What a nanobody needs to fit a helical patch on a nucleotidyl transferase domain

A phenylalanine sits on a helix of our target, with nanobody side chains gathered around its ring. The target is a polymerase nucleotidyl transferase domain-containing protein from Pseudomonadota, possibly just one domain of it.

Target sequence: MTAGEIATYLLGSCRSLEQFEAYMFGSALRGIGEDVDILVVGPGGEALLQLKRELRAAGEFLPLHVLYMLPSEERRTDFVARQKCVPLRRLMAAVES

Starting nanobody: QVQLQESGGGLVQPGGSLTLSCAASGYTSEPIAMGWFRQAPGKENEGVAAIIIIVGVTTYADSVKGRFTISRDNAKDTVYLRMNSLKPEDTAIYYCASLVWDEELEPRKTYWGQGTQVTVSS

The predicted pose of the binder on its target:
Amino acid sequence: MTAGEIATYLLGSCRSLEQFEAYMFGSALRGIGEDVDILVVGPGGEALLQLKRELRAAGEFLPLHVLYMLPSEERRTDFVARQKCVPLRRLMAAVES
Amino acid sequence: QVQLQESGGGLVQPGGSLTLSCAASGYTSEPIAMGWFRQAPGKENEGVAAIIIIVGVTTYADSVKGRFTISRDNAKDTVYLRMNSLKPEDTAIYYCASLVWDEELEPRKTYWGQGTQVTVSS
Repeated sequence: MTAGEIATYLLGSCRSLEQFEAYMFGSALRGIGEDVDILVVGPGGEALLQLKRELRAAGEFLPLHVLYMLPSEERRTDFVARQKCVPLRRLMAAVES
Repeated sequence: QVQLQESGGGLVQPGGSLTLSCAASGYTSEPIAMGWFRQAPGKENEGVAAIIIIVGVTTYADSVKGRFTISRDNAKDTVYLRMNSLKPEDTAIYYCASLVWDEELEPRKTYWGQGTQVTVSS
């Protein structure tokens, strides 16, 4: 699967992602490796519990490695910039063009 | 409500072939993905092949590429796994699985069949 196809699959199978900023990073962006690295930034609590259930089900068909952060944690670490994360919605939109 | 029934398992010699079938029913909407998984004795469940319906692609585990082919009969809502050049390492219980949107309790849920045994032995 391409990065765009992966993004389409995840956004279509995990509706709770609407409440989160979700990114791909690592070798999957280059089409290399087996695991798909995903960063999810957003609220904790019930929204996160529901998203985790959705990602677990989606992960049956795709080898996911998911990191979860609060927005404050991402700002403190600057993870998105340092790991060159790409938003899933941007990856999905690029396939459509 | 979604029900999956596997068939086509059995005993076969190394180098032989089998075709597994998975009959699916009870969908309220198009499944997101359907696929085959296997569990060998003493090992964890592993993905073998899948059709990612929402994006229209197929995927295969590296260990089965070139030997196994997944296909779907849209008219019958049936998924097949054609297995060629079978090896003793392919011995496992094979499970059909489907990822669906279910509005009731768990809107993104994977449904599993009961499994069919495939044994590859000389």

Numbering runs sequentially along each chain and follows no antibody scheme. All structures, and all verdicts on whether binding rises, falls or holds, come from computation rather than measurement.

That phenylalanine is the target's Phe61, met at the start by the binder's Ala33, Phe37, Ala50, Ile52 and Leu99. On another helix, the target's Tyr9 meets the binder's Ile32, Ile52, Ile54 and Leu99. All three binding loops, CDR1 to CDR3, take part, along with some framework. Each step makes substitutions in the template, meaning the best design so far, and is judged against it.

What happens if we make I32F in CDR1 and T110V in CDR3? The pair is predicted to be strongly deleterious, so the template stays. The binder's Ile32 rests against target Tyr9 and Ser13, while its Thr110 touches target Glu60 and hydrogen-bonds to the backbone of target Ala57. Valine cannot make that bond and phenylalanine needs more room, but the variant cannot be placed reliably, and neither substitution can be singled out.

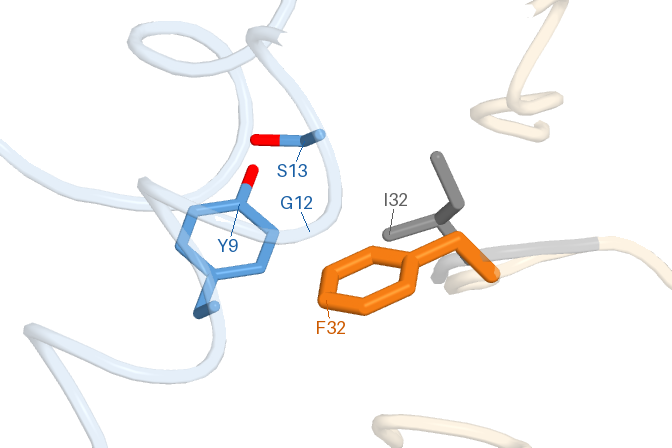
I32F, with the variant laid onto the earlier design's pose, showing the old side chain in gray, the new one in orange and target Tyr9, Gly12 and Ser13 in blue. Throughout, dashed lines are the polar contacts of just the one model drawn; the discussion ignores those that don't recur across predictions.

And if T110V is paired instead with P107E, also in CDR3? Predicted binding is stronger, and both substitutions enter the template. Val110 trades the hydrogen bond for packing against target Ala57, Glu60 and Phe61, a largely nonpolar spot that plausibly suits a methyl better than a hydroxyl. Glu107, like the proline before it, only grazes target Gln50. The binder's Ile52 loses target Phe61 and its Arg108 loses target Glu54, yet the pair as a whole comes out ahead.

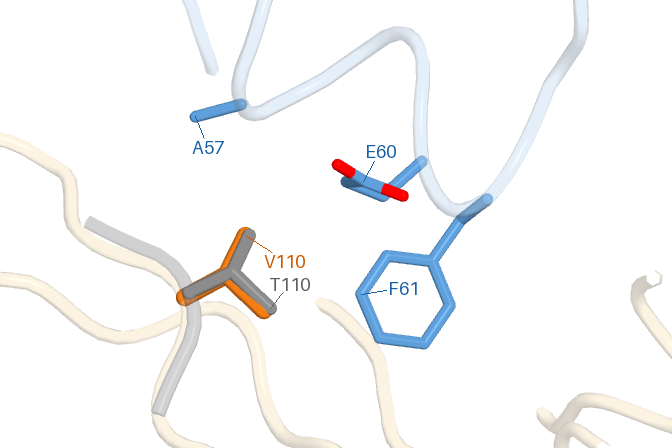
T110V beside target Ala57, Glu60 and Phe61.

What do you expect from G35A in CDR1 with S98N in CDR3? Together they are predicted to diminish binding sharply, and we keep neither. Gly35 and Ser98 each just brush target Phe61, and the variant has no dependable placement. Both replacements are larger, so crowding near the ring is one possible cause.

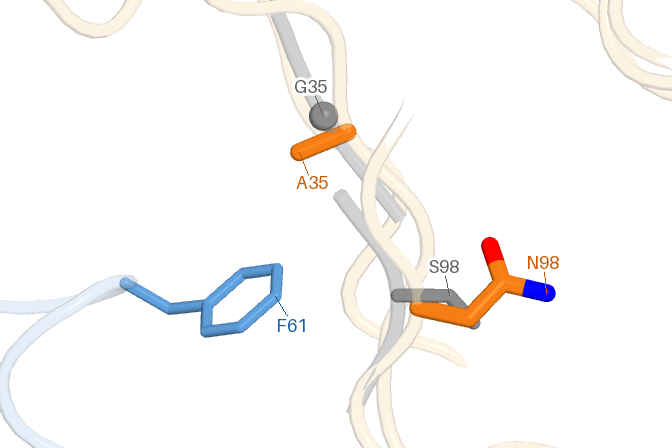
G35A and S98N with target Phe61.

How about A33Y in CDR1 with I54M in CDR2? This is computed to be highly unfavorable and is dropped. The binder's Ala33 lies against target Phe61, and its Ile54 against target Tyr9 and Gly12. A tyrosine may not fit where a methyl group meets the ring, but without a trustworthy model of the new complex, the methionine remains a suspect too.

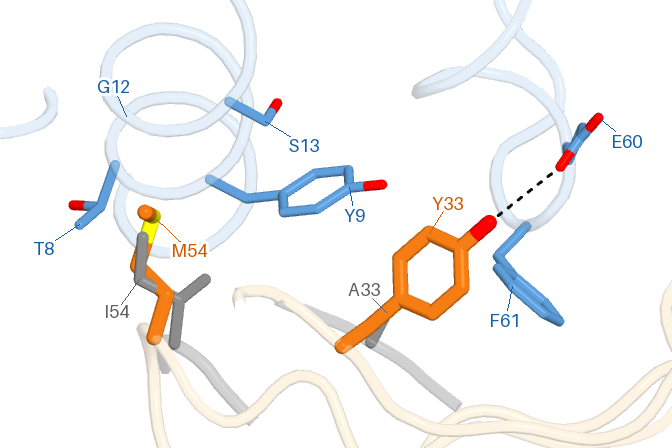
I54M and A33Y among target Thr8, Tyr9, Gly12, Ser13, Glu60 and Phe61.

Where do G35M in CDR1 and L99I in CDR3 take us? To much weaker predicted binding, so the template stands. Leu99 reaches across target Tyr9, Ala57 and Phe61, while Gly35 lies at the edge of Phe61. Isoleucine branches closer to the backbone, and methionine adds a long chain where there was none. Either might spoil the fit, though the variant yields no reliable arrangement to inspect.

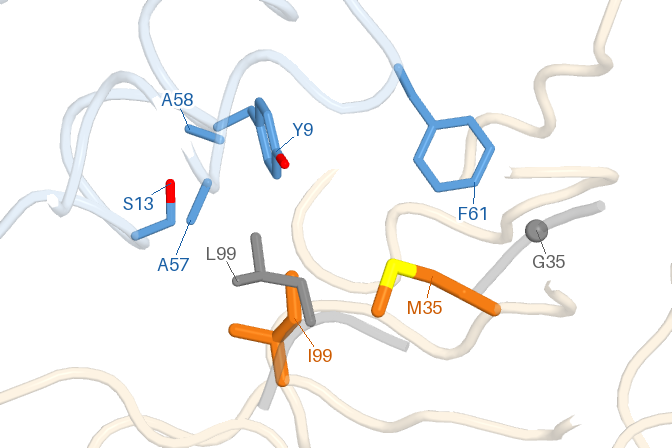
L99I and G35M with target Tyr9, Ser13, Ala57, Ala58 and Phe61.

What would two isoleucines do, T59I in CDR2 and V110I in CDR3? They are predicted to destabilize the complex greatly and are discarded. Binder residue 59 still touches target Met1, and residue 110 still touches target Ala57, Glu60 and Phe61. The binder's Ile52 even regains Phe61, and its Arg108 is no longer close to the like charge of target Arg15. These contacts do not explain the loss.

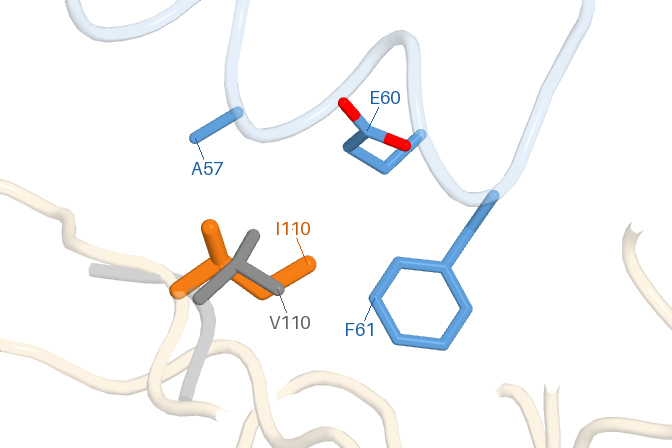
V110I next to target Ala57, Glu60 and Phe61.

How does a single substitution, I54F in CDR2, fare? It is predicted to be strongly deleterious, and isoleucine remains. The ring keeps target Gly12 but exchanges Tyr9 for Thr8, while the neighboring binder residue Val55 picks up Tyr9. Isoleucine and phenylalanine are both hydrophobic, so the likely issue is shape: the smaller, branched chain may sit better against this helix.

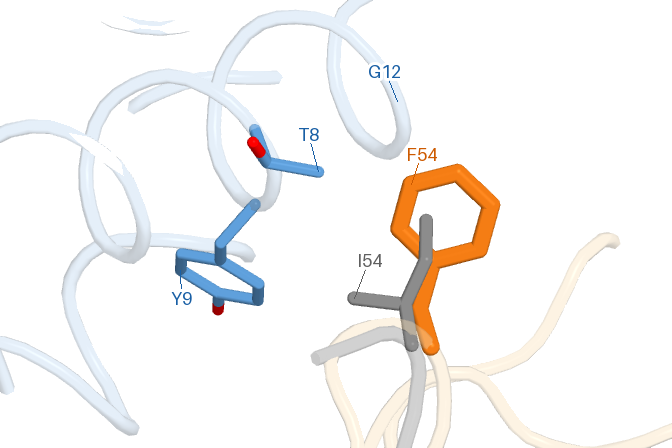
I54F alongside target Thr8, Tyr9 and Gly12.

Suppose we make A33G in CDR1 and S98D in CDR3: what follows? Predicted binding is far weaker, and both are set aside. No convincing bound arrangement emerges. Glycine removes the methyl group that meets target Phe61, and aspartate brings a charge to a position that skims the same ring. Lost packing or a poorly solvated charge could each be responsible.

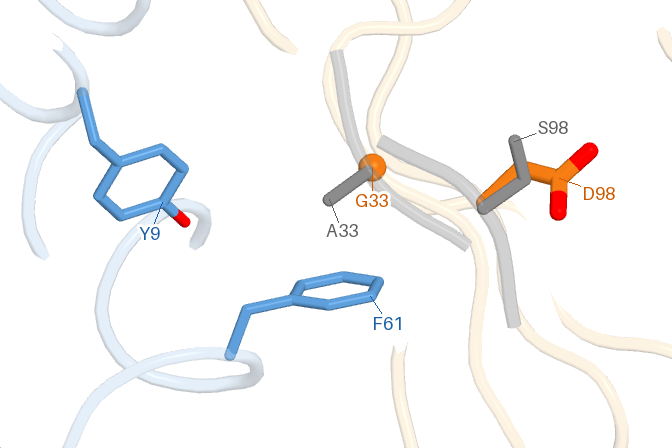
A33G and S98D with target Tyr9 and Phe61.

What does R108P do in CDR3? It is predicted to boost binding and joins the template. Arg108 hydrogen-bonds to the backbone of target Gly12 and touches Ser13, but it also holds a positive charge near target Arg15. Proline lies against target Glu54 and Ala57 instead. Elsewhere, the binder's Val110 loses target Phe61 and its Trp112 loses target Glu60. Relief of repulsion, together with proline's compact shape and restricted backbone, may outweigh those losses.

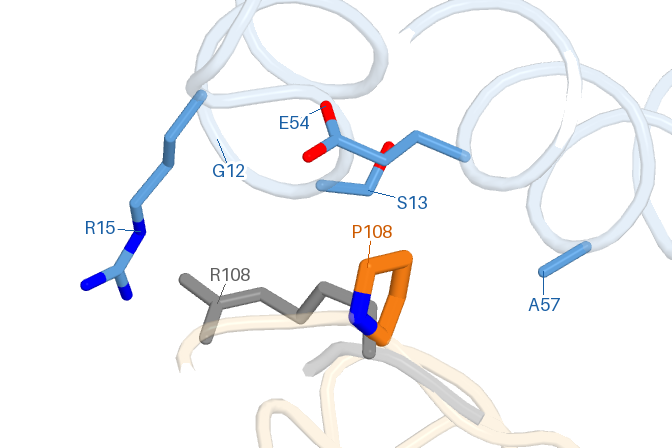
R108P amid target Gly12, Ser13, Arg15, Glu54 and Ala57.

What if we put a charge into CDR3 with L99E? The substitution is predicted to be about neutral, and the template keeps leucine. Glutamate gives up target Ala57, still lies against Tyr9 and Phe61, and hydrogen-bonds to Tyr9 and Ser13. CDR2 also gains some packing. The new bonds may roughly repay the cost of taking a carboxylate partly out of water.

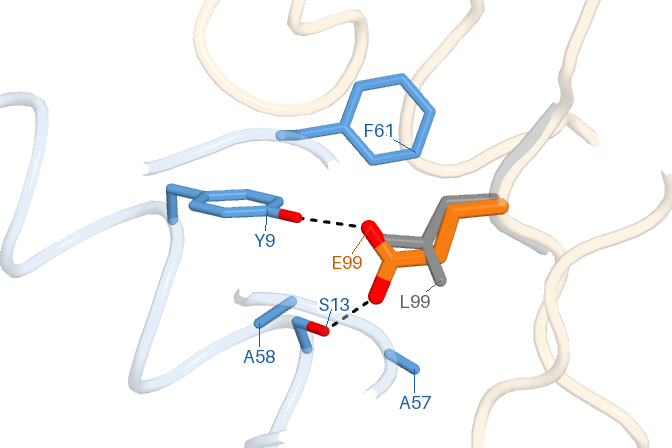
L99E with target Tyr9, Ser13, Ala57, Ala58 and Phe61.

How much difference does one extra carbon make, with V55L in CDR2? It is computed to be unfavorable, so valine stays. Both side chains touch target Glu5 and Thr8, and the binder's Trp112 regains target Glu60. The contacts offer no clear reason, though the shorter valine may simply fit more comfortably.

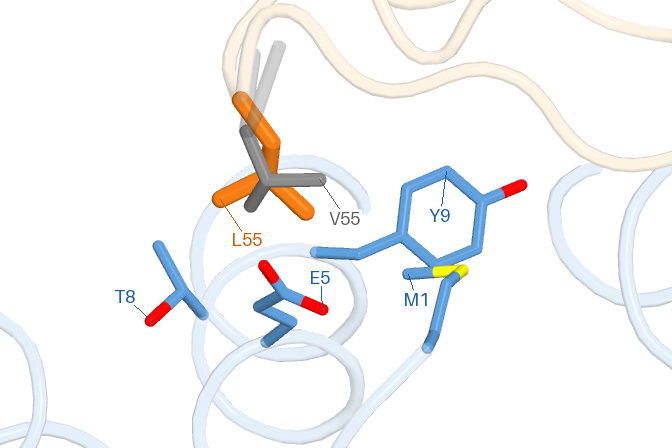
V55L near target Met1, Glu5, Thr8 and Tyr9.

And V55H, combined with W101D in CDR3? Predicted binding is much weaker, and the pair is rejected. His55 keeps target Glu5 and Thr8 and adds a hydrogen bond to the Glu5 backbone. Asp101 forms a salt bridge with target Arg15, against which tryptophan had lain. The binder's Val110 regains target Phe61, while its Pro108 loses target Ala57. An exposed salt bridge may be a poor trade for a broad ring against arginine, but the histidine could also be at fault.

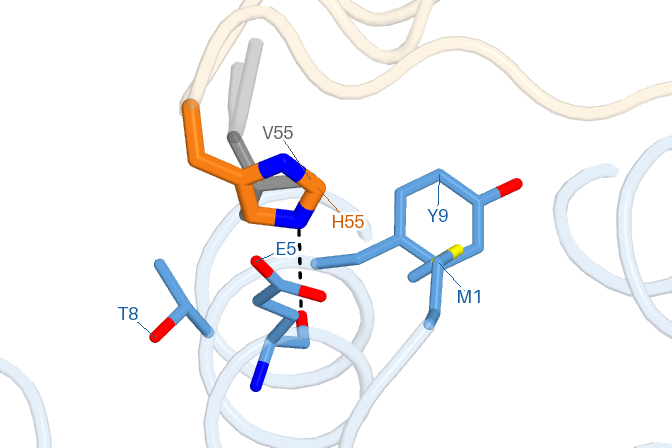
V55H beside target Met1, Glu5, Thr8 and Tyr9.

What happens when L99E returns with G35S in CDR1? The combination is predicted to destabilize the complex severely, leaving the template as it is. Ser35 presses on target Phe61, which glycine only skimmed, and the binder's Phe37 loses that ring. Glu99 hydrogen-bonds to target Tyr9 but no longer to Ser13. Gains elsewhere, including a salt bridge from binder Glu107 to target Arg53, do not compensate. Since L99E alone is about neutral, suspicion falls on serine, at least in this pairing, perhaps because it crowds Phe61.

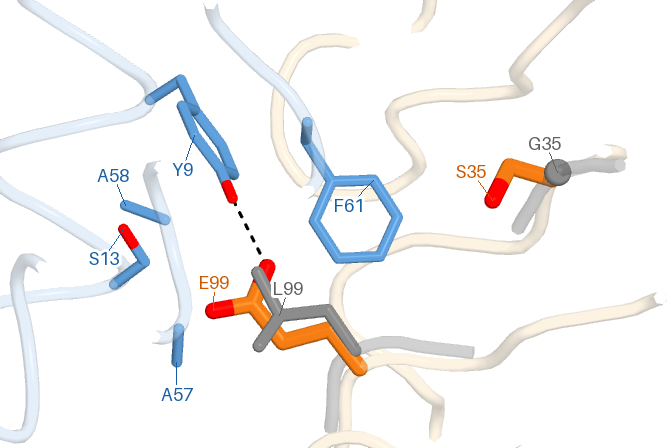
L99E and G35S among target Tyr9, Ser13, Ala57, Ala58 and Phe61.

What comes of shortening an acid in CDR3 with E104D? Predicted binding is essentially unchanged, and glutamate is retained. Neither side chain holds a lasting contact with the target, and the charge is the same. The salt bridge between binder Glu107 and target Arg53 appears again, with no evident net benefit.

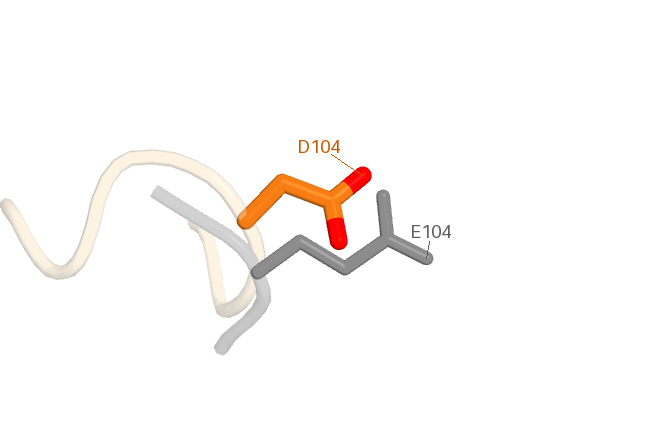
E104D, with no target residue near enough to be drawn.

How do V57I in CDR2 and the reversion V110T in CDR3 fare? They are predicted to diminish binding and are not kept. The binder's Ile57 retains valine's contact with target Met1 and adds Glu5. Its Thr110 leaves target Ala57 to touch and hydrogen-bond with target Glu60. This agrees with the earlier hint that position 110 prefers valine, although both comparisons involve a second substitution.

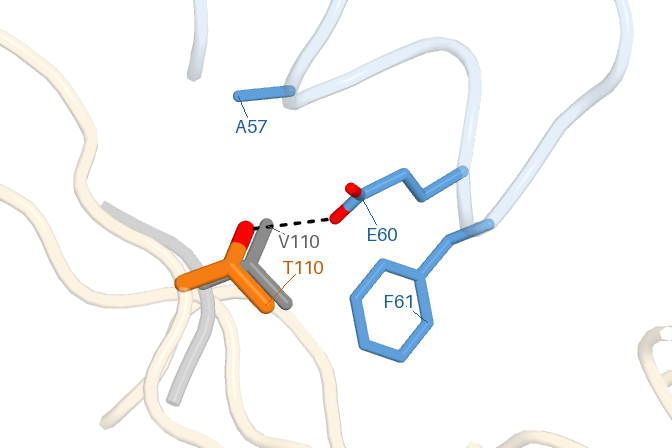
V110T with target Ala57, Glu60 and Phe61.

What about two substitutions in CDR1, I32Y and M34V? They are predicted to be beneficial, and the variant becomes the template. Tyr32 lies against target Gly12 and Ser13, where isoleucine met Tyr9 and Ser13. Glycine's lack of a side chain may leave a flat place for the ring. The binder's Val34, like methionine, hardly reaches target Phe61. Meanwhile binder Leu99 gains target Ala58, Glu107 bridges to target Arg53, Trp112 regains target Glu60, and Pro108 loses target Ala57. We cannot divide the credit, but ring size alone now seems a poor explanation for the step with I32F.

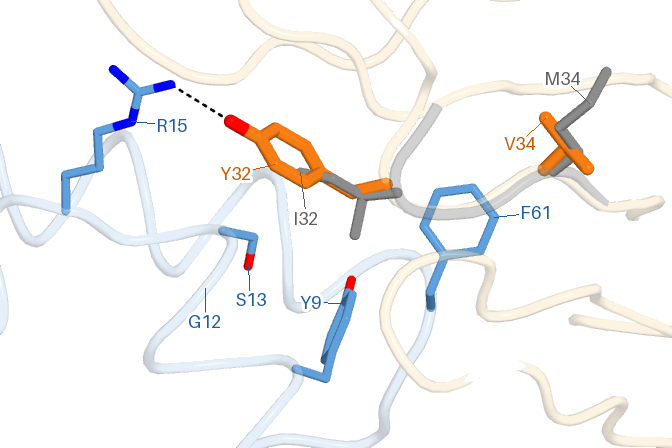
I32Y and M34V with target Tyr9, Gly12, Ser13, Arg15 and Phe61.

What would you guess for A50W in CDR2 with P108E in CDR3? The pair is computed to be very unfavorable, so we move on without it. The binder's Ala50 meets target Phe61 and its Pro108 meets target Glu54, whereas the variant's placement is too uncertain to read. Tryptophan might overfill the space by Phe61, and glutamate might repel Glu54 or loosen the loop.

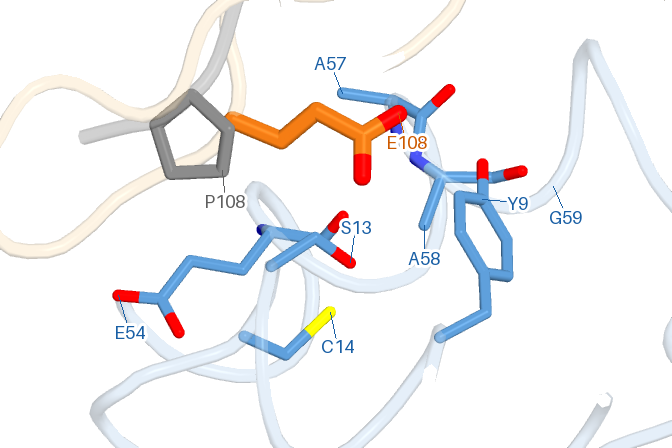
P108E, with the variant laid onto the earlier design's pose, near target residues including Tyr9, Ser13, Glu54 and Ala57.

And P108W by itself? It is predicted to diminish binding greatly, and proline stays. Tryptophan touches target Ser13 instead of Glu54, and the effects spread: the binder's Ala50, Ile54 and Leu99 lose target Phe61, Gly12 and Ala58, respectively. This suggests that bulk here pries other parts of the interface apart.

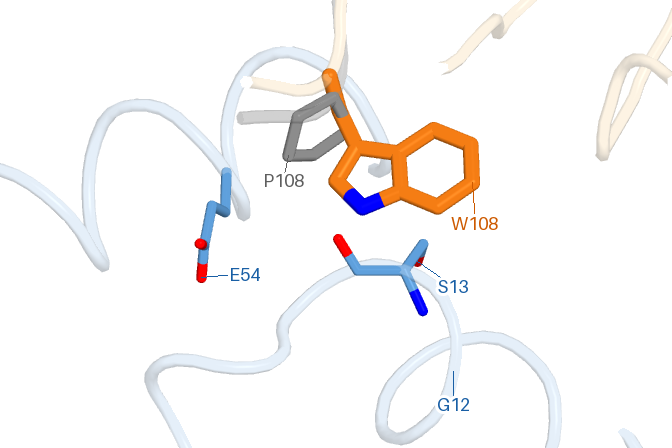
P108W beside target Gly12, Ser13 and Glu54.

What does tryptophan do one position along, as K109W? It is predicted to be roughly neutral and is not adopted. Neither lysine nor tryptophan makes a persistent contact with the target, which probably explains why this position accepts bulk that its neighbor does not.

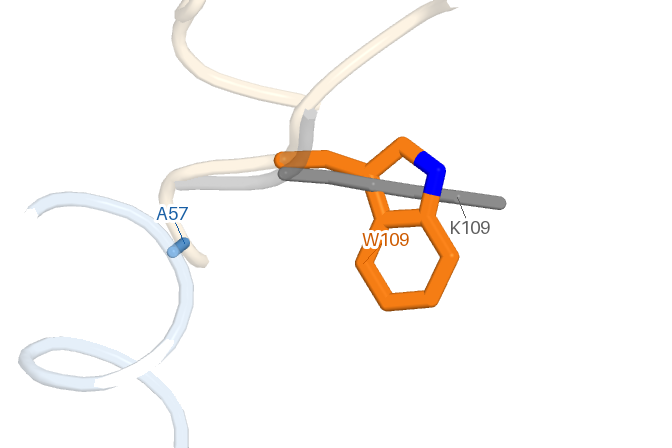
K109W with target Ala57.

The best design overall therefore carries I32Y, M34V, P107E, R108P and T110V. Its predicted binding is far stronger than that of the starting nanobody, and its interface is modelled with confidence.

Final nanobody: QVQLQESGGGLVQPGGSLTLSCAASGYTSEPYAVGWFRQAPGKENEGVAAIIIIVGVTTYADSVKGRFTISRDNAKDTVYLRMNSLKPEDTAIYYCASLVWDEELEEPKVYWGQGTQVTVSS

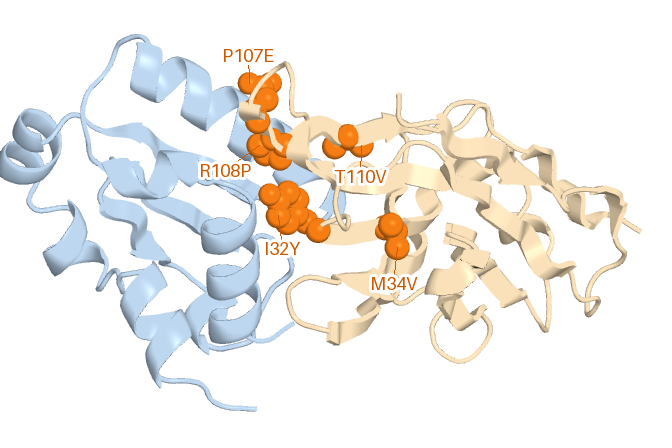
The whole final complex, with the target in pale blue, the binder in pale orange and the side chains that differ from the start as orange spheres.

So what does this target want? Around its Phe61, the predictions favor a close, nonpolar enclosure made from the binder's small Ala33 and Ala50 and larger Phe37 and Leu99, with Gly35 and Ser98 left alone. Every variant altered at 33, 35, 50 or 98 has much weaker predicted binding, though each carries two substitutions. Position 99 also tolerates a hydrogen-bonding glutamate. Along the helix bearing the target's Tyr9, the favored binder has compact, branched Ile54 and Val55, Tyr32 (introduced with Val34) over target Gly12 and Ser13, and Trp101 against target Arg15.

Elsewhere in CDR3, the predictions favor proline at 108, valine at 110 against target Ala57 and Glu60, and a Glu107 that hydrogen-bonds to target Gln50 and pairs with target Arg53. Binder positions 104 and 109 are indifferent to the substitutions tried. The things to avoid appear to be crowding the target's Phe61, adding bulk at binder positions 54, 55 or 108, placing positive charge beside the target's Arg15, and assuming that a new hydrogen bond or salt bridge will repay the packing it replaces.